Scientist: The target is a DUF2240 family protein from the Asgard group, possibly a single domain of it: MNGRDILLILVHLFRKRGEEVKIHKAVEYLSFTCRYGTPSNIRKLLSVALEKDMISRMEDSISAKFEYGVQRLSPNQTAILRNQVVITSTNNEMH

The starting minibinder is: SNKTLKTLKAMKKKVKRKLKEAKKAAKKGSKEAKRKIRLYTKMIKTIDKLIKMAENGASEDEIENVISSLDDWGVMANLYILFKQMKAAQ

In silico complex, binder last:
């Protein structure tokens, strides 16, 4: 899974859930509501995003390190990612 | 095309303004401002490379693909979003 795909998922998350999102709510939303992947793979995606400096973490919350509020990313760009999130680059799950 | 070149030049101008603002904020000791200085500096260097590509005939899709493929995902994320914003503003 590449950085652009992770970016599209994160833009979706922050546009729908706000500027600062609790980790457990982000995982619940992206895995069960959006169905991008399993909770385990979503927690790994968040860890990769943190490592790659796309998001920041304060205690149990995350926020974007990019401007997402005025983005008009195509819904089709995110729709093709359903059930496609598989993270193999780390075993580290963000909790 | 010439629209892509105009978009890239507008992007550079916007990031230069943000860099100036970040430098002012960094004098106040903000760690976030110092992070932004590093980010915006890398973005400007990348935009200059993209401008050279567009001047040599690279298409809009080729430019977008280069942005999407950047190894620095923090820079990639910010350039990708800015590129889409500036395209929509035209």
């Amino acid at each position: 899974m590449n950085g652009r795909d992770i970016l599209l998922i994160l833009v979706h998350l922050f546009r729908k859930r706000g500027e600062e999102v609790k980790i457990h709510k982000a995982v619940e939303y992206l895995s069960f509501t959006c169905r991008y992947g399993t909770p385990s793979n979503i927690r790994k995606l968040l860890s990769v995003a943190l490592e790659k400096d796309m998001i920041s973490r304060m205690e149990d919350s995350i926020s974007a390190k990019f401007e997402y509020g005025v983005q008009r990313l195509s819904p089709n760009q995110t729709a093709i990612l359903r059930n496609q999130v598989v993270i193999t680059s780390t075993n580290n799950e963000m909790h | 095309s010439n629209k892509t070149l105009k978009t890239l030049k507008a992007m550079k101008k916007k990031v230069k303004r943000k860099l100036k603002e970040a430098k002012k904020a960094a004098k106040k000791g903000s760690k976030e401002a110092k992070r932004k200085i590093r980010l915006y500096t890398k973005m400007i260097k990348t935009i200059d490379k993209l401008i050279k590509m567009a001047e040599n005939g690279a298409s809009e899709d080729e430019i977008e693909n280069v942005i999407s493929s950047l190894d620095d995902w923090g820079v990639m994320a910010n350039l990708y979003i800015l590129f889409k914003q500036m395209k929509a503003a035209q």

Colleague: Structures and binding outcomes alike are computer predictions, not measurements.

Scientist: Is this binder improved by M76A together with Y80W?

Colleague: It appears not; predicted binding worsens sharply, so the starting design stays. On the binder's fourth helix, M76 rests against target G3, R4 and L7, while Y80 meets R4 and L7 and hydrogen-bonds to target Q77. The variant has no reliable placement. Alanine may leave a gap, or tryptophan may crowd the site.

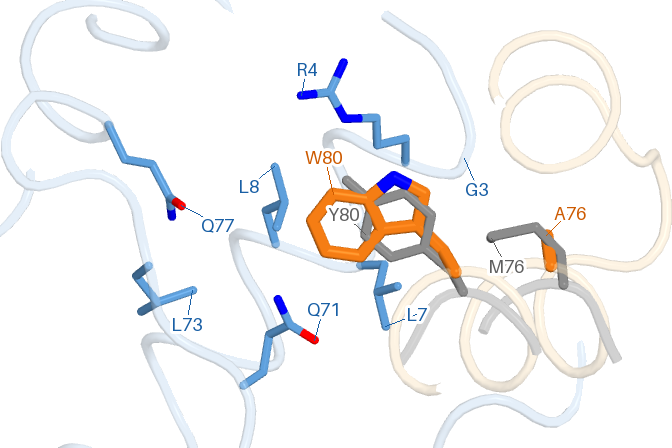
M76A and Y80W near target G3, R4, L7 and Q77, with old side chains gray, new ones orange and target residues blue. Each close-up shows one of several predicted models, with close polar atoms joined by dashes; the discussion ignores those that don't recur across predictions.

Scientist: Does K18R, in the first helix, improve affinity?

Colleague: No, predicted affinity is steady, and lysine stays. Arginine keeps the positive charge and the salt bridge to target E67, though binder Q85 loses touch with target Q71.

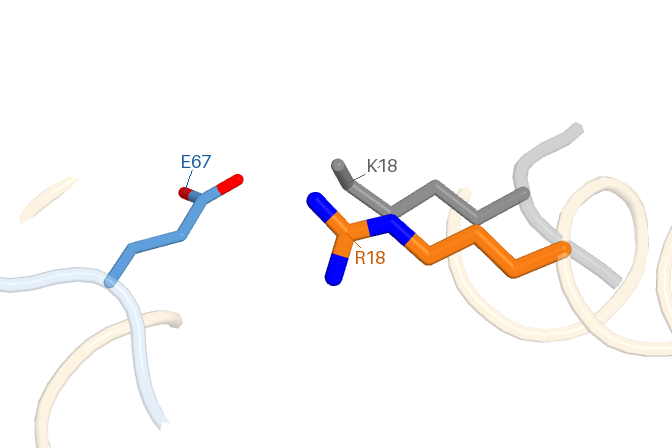
K18R beside target E67.

Scientist: How would you categorise Y80E?

Colleague: Strongly affinity-reducing, as modelled, and it is dropped. Glutamate still touches target L7 but loses R4 and the hydrogen bond to Q77. Binder M76 also leaves R4. An opposite charge near that arginine seems a poor substitute for a broad ring.

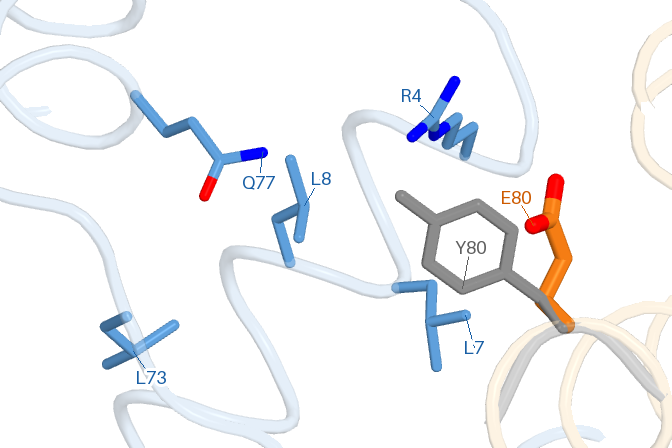
Y80E with target R4, L7 and Q77.

Scientist: Could K18N cost the binder some grip?

Colleague: No, the predicted grip stays about as before, and the change is left out. Short, neutral asparagine gives up the bridge to target E67 and finds no lasting partner, so that bridge probably contributes little.

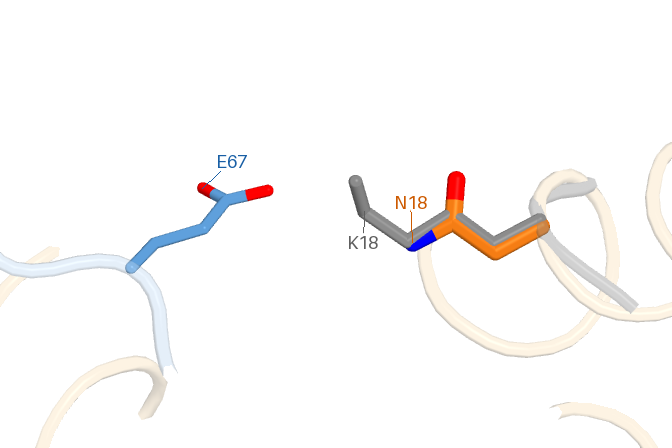
K18N near target E67.

Scientist: Is the binder improved by A77I?

Colleague: It appears not; predicted binding is far worse, so alanine stays. Its methyl group sits against target L7 and F66, and with isoleucine no dependable complex emerges. There is probably too little room for a branched side chain, even a hydrophobic one.

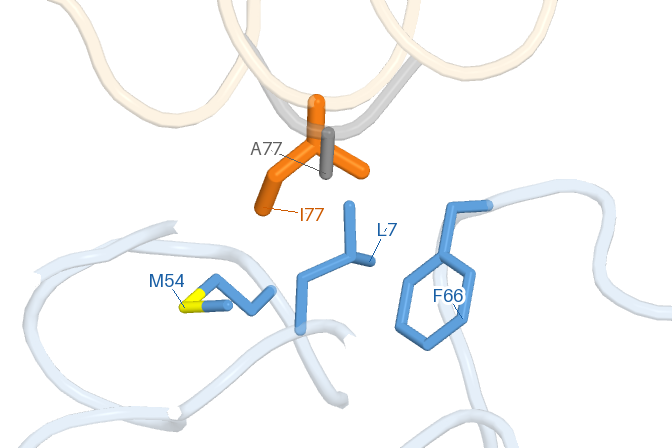
A77I among target L7, M54 and F66.

Scientist: Does Q85E raise affinity?

Colleague: No, computed affinity hardly moves, so glutamine remains. It lies against target Q71, which glutamate only grazes, while binder I81 picks up target Y68. This part of the fourth helix seems to tolerate a negative charge.

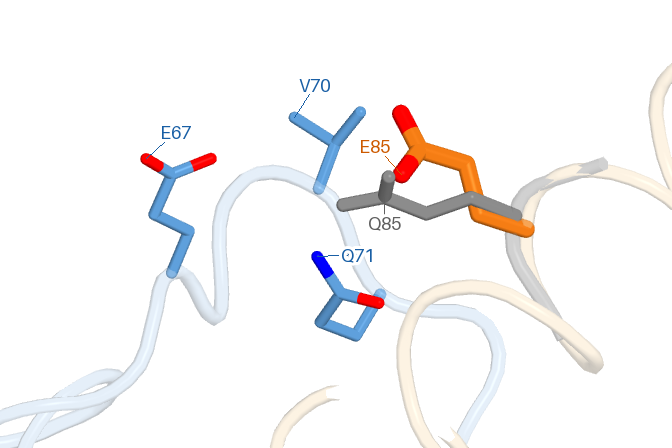
Q85E near target E67, V70 and Q71.

Scientist: How would you classify A77L with I81Q?

Colleague: Heavily affinity-reducing in the prediction, and neither is kept. Binder A77 and I81 both touch target L7 and F66, with I81 also reaching E67. The variant's position is uncertain. Leucine may overfill the space, or polar glutamine may suit that greasy patch poorly.

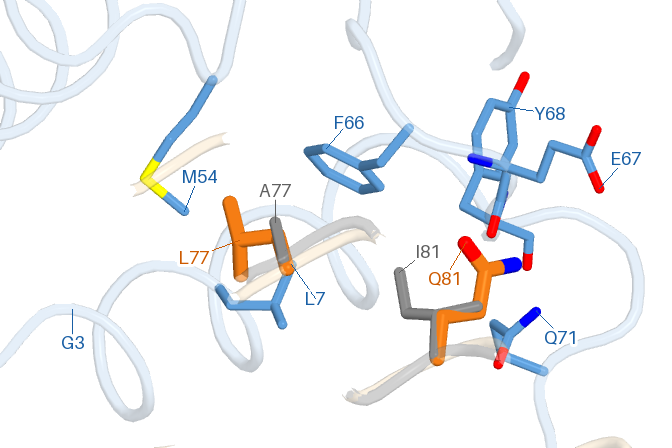
A77L and I81Q, laid onto the earlier design's pose, near target L7, F66 and E67.

Scientist: Could M76H loosen the binder's hold?

Colleague: Yes, the predicted hold loosens greatly, so methionine stays. Its fit against target G3, R4 and L7 gives way to no trustworthy arrangement. A rigid, polar ring probably cannot follow that surface as a flexible, nonpolar chain does.

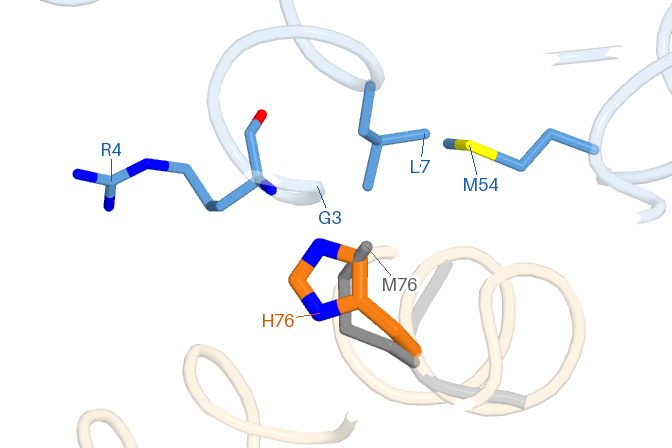
M76H, laid onto the earlier design's pose, beside target G3, R4 and L7.

Scientist: Is I81Y an improvement?

Colleague: It appears not; predicted binding worsens, and isoleucine stays. Tyrosine keeps target L7 but trades F66 and E67 for V11, Y68 and L73. Binder Y80 gains a hydrogen bond to target R4, while binder Q85 leaves target Q71. The larger ring reaches new partners but may fit less comfortably.

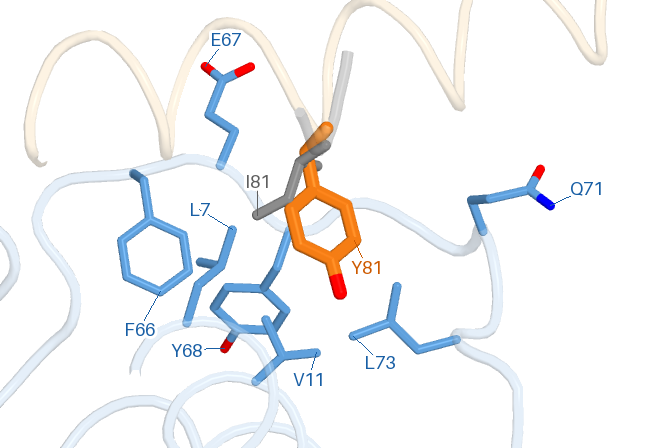
I81Y among target L7, V11, F66, Y68 and L73.

Scientist: Does Y80R improve affinity?

Colleague: No, predicted affinity drops steeply, and tyrosine stays. Arginine still meets target R4 and L7, but loses the bond to Q77 and puts positive charge beside R4. Binder S68 and M76 lose R4, and M76 also loses L7. With either charge faring badly, the site seems to prefer a neutral ring.

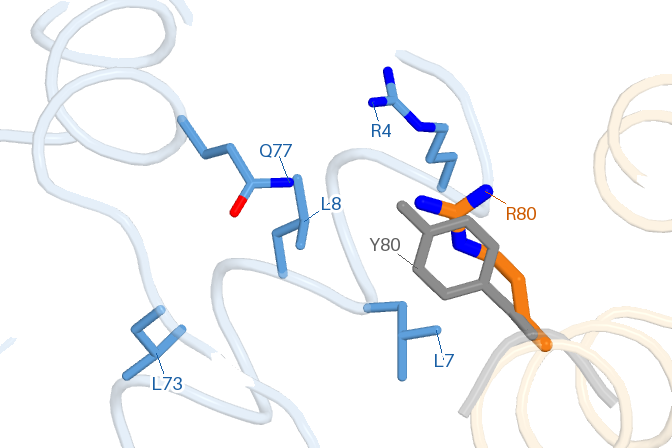
Y80R with target R4, L7 and Q77.

Scientist: Which category fits A77Q with Q85D?

Colleague: Strongly affinity-reducing, by prediction, so both are discarded. The glutamine at binder position 77 keeps target L7 and F66 and adds M54. The aspartate hydrogen-bonds to the backbone of target Q71, where glutamine only packed. I suspect polar bulk in a tight hydrophobic spot, since Q85E is tolerated, but neither change is tested alone.

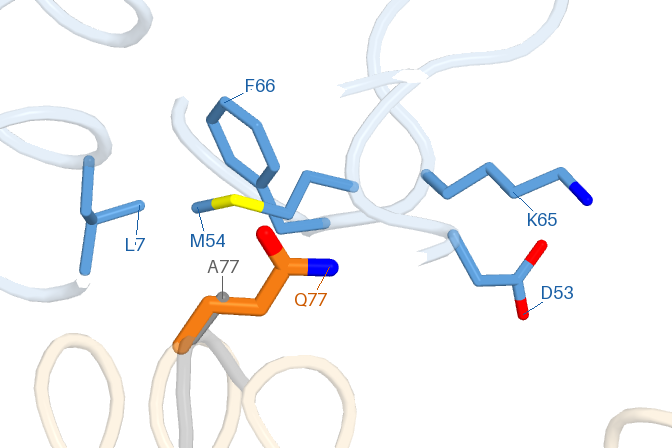
A77Q among target L7, M54 and F66.

Scientist: Could I81V with K84Q cost some grip?

Colleague: No, the predicted grip tightens, and this becomes the best design so far. Valine keeps target L7 but gives up F66 and E67. Binder K84 only brushes target Q71 and L73, and glutamine has no lasting partner. Binder Q85 also leaves Q71. These losses don't explain the gain, and neither change can be credited alone.

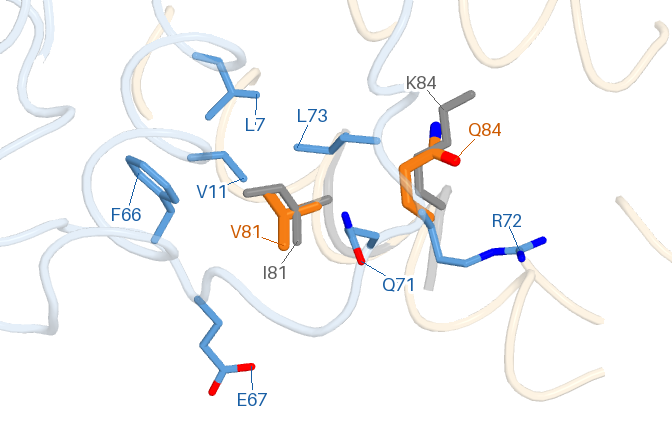
I81V and K84Q near target L7, F66, Q71 and L73.

Scientist: Is that design improved by S68Q with W73L?

Colleague: It appears not; predicted binding is much weaker, and neither carries forward. Binder S68, in the third helix, touches target R4, while W73 nestles among target N2, G3, I6, V48, K52 and M54. The variant finds no convincing position. Leucine probably cannot fill the tryptophan's pocket, though the glutamine may also interfere.

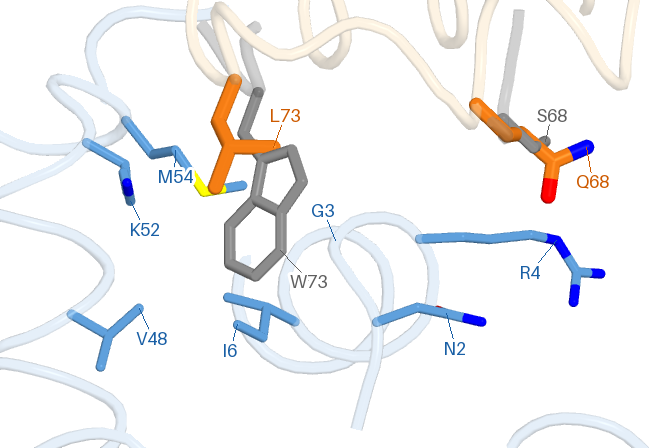
S68Q and W73L with target R4, I6, V48, K52 and M54.

Scientist: Does W73Q with Q84Y raise affinity?

Colleague: No, predicted affinity falls a long way, so both are dropped. Binder Q84 has no regular contact to lose, whereas W73 fills that largely hydrophobic pocket. Again the placement is unreliable. Losing the large ring is the likely cause, though tyrosine's share is unknown.

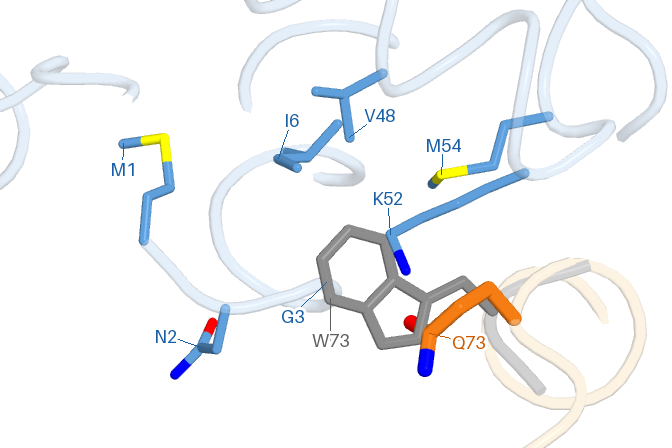
W73Q among target G3, I6, V48, K52 and M54.

Scientist: How would you categorise M76Q?

Colleague: Severely affinity-reducing, as computed, and methionine stays. Glutamine has similar length and flexibility, yet the fit against target G3, R4 and L7 gives way to no clear binding mode. That suggests nonpolar character matters here as well as shape.

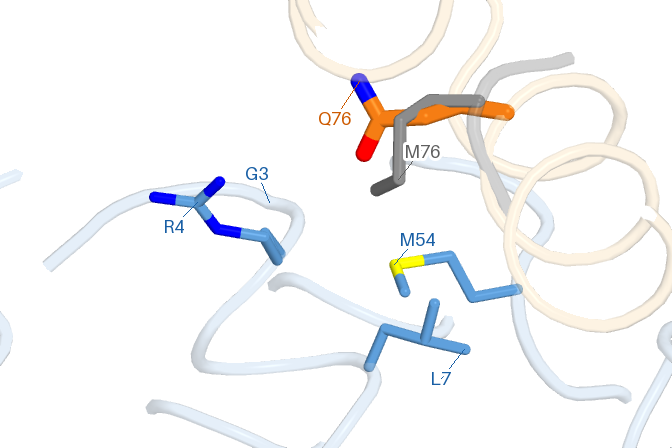
M76Q beside target G3, R4 and L7.

Scientist: Could A88M weaken the grip?

Colleague: No, the modelled grip is much the same, so alanine remains. Near the binder's C-terminus, it has no persistent target contact, and methionine merely skims target V70, probably too lightly to matter.

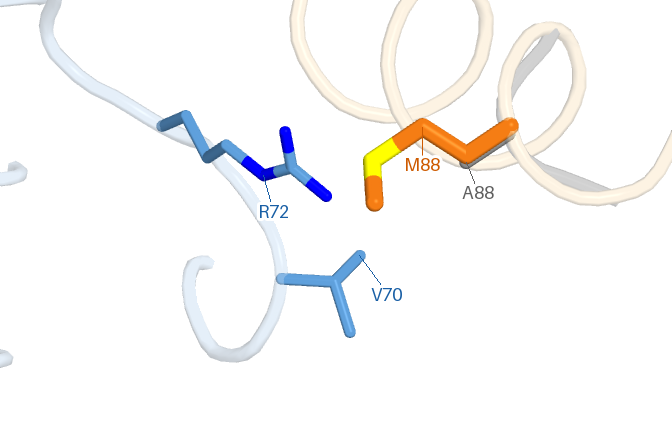
A88M near target V70 and R72.

Scientist: Is the binder improved by G74H?

Colleague: It appears so; predicted binding is far stronger, and the change is kept. Glycine offers only a backbone hydrogen bond with target K52. Histidine hydrogen-bonds to target D53 and lies against D53 and K65, so a polar ring seems to suit this charged patch.

Elsewhere, binder R35 loses its salt bridge to D53, but also its like-charge contact with K65. Binder V81 gains target V70, and binder Q84 now hydrogen-bonds to target R72 and touches L73. These shifts may contribute too.

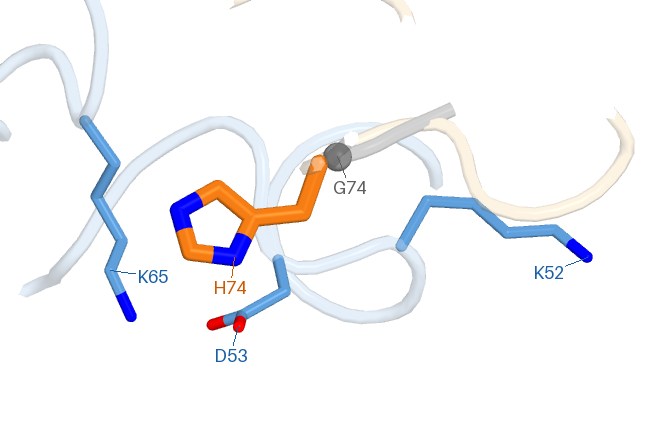
G74H with target K52, D53 and K65.

Scientist: Which design is best overall?

Colleague: The one carrying G74H, I81V and K84Q, predicted to bind far better than the start, with a confidently modelled interface: SNKTLKTLKAMKKKVKRKLKEAKKAAKKGSKEAKRKIRLYTKMIKTIDKLIKMAENGASEDEIENVISSLDDWHVMANLYVLFQQMKAAQ

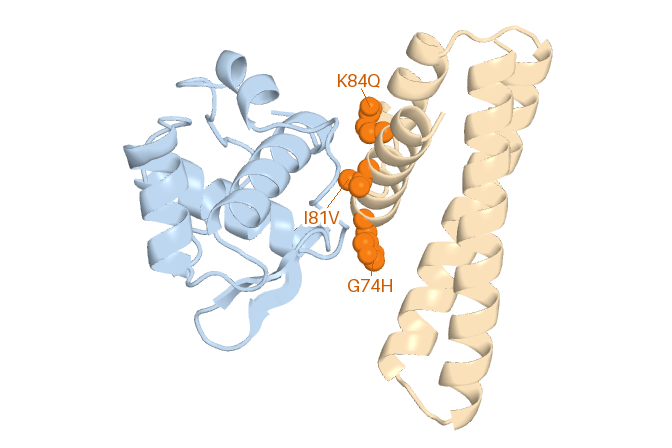
The final complex, with the target pale blue, the binder pale orange and side chains that differ from the start as orange spheres.

Scientist: What does this target want from a binder?

Colleague: The predictions favor a fourth helix with a closely fitted, mostly hydrophobic face. That means a large aromatic at binder position 73 for the pocket around target I6, V48 and M54, flexible nonpolar methionine at 76 and neutral tyrosine at 80 against target R4 and L7, and tiny alanine at 77 against target L7 and F66.

Around that core, they favor histidine at 74 beside target D53 and K65, and compact valine at 81 paired with glutamine at 84. Binder N78 also hydrogen-bonds to the backbone of target K65, but is never varied. Positions 18, 85 and 88 seem more forgiving. The things to avoid appear to be a smaller residue at 73, polar groups at 76, bulk at 77, either charge at 80 and a large ring at 81.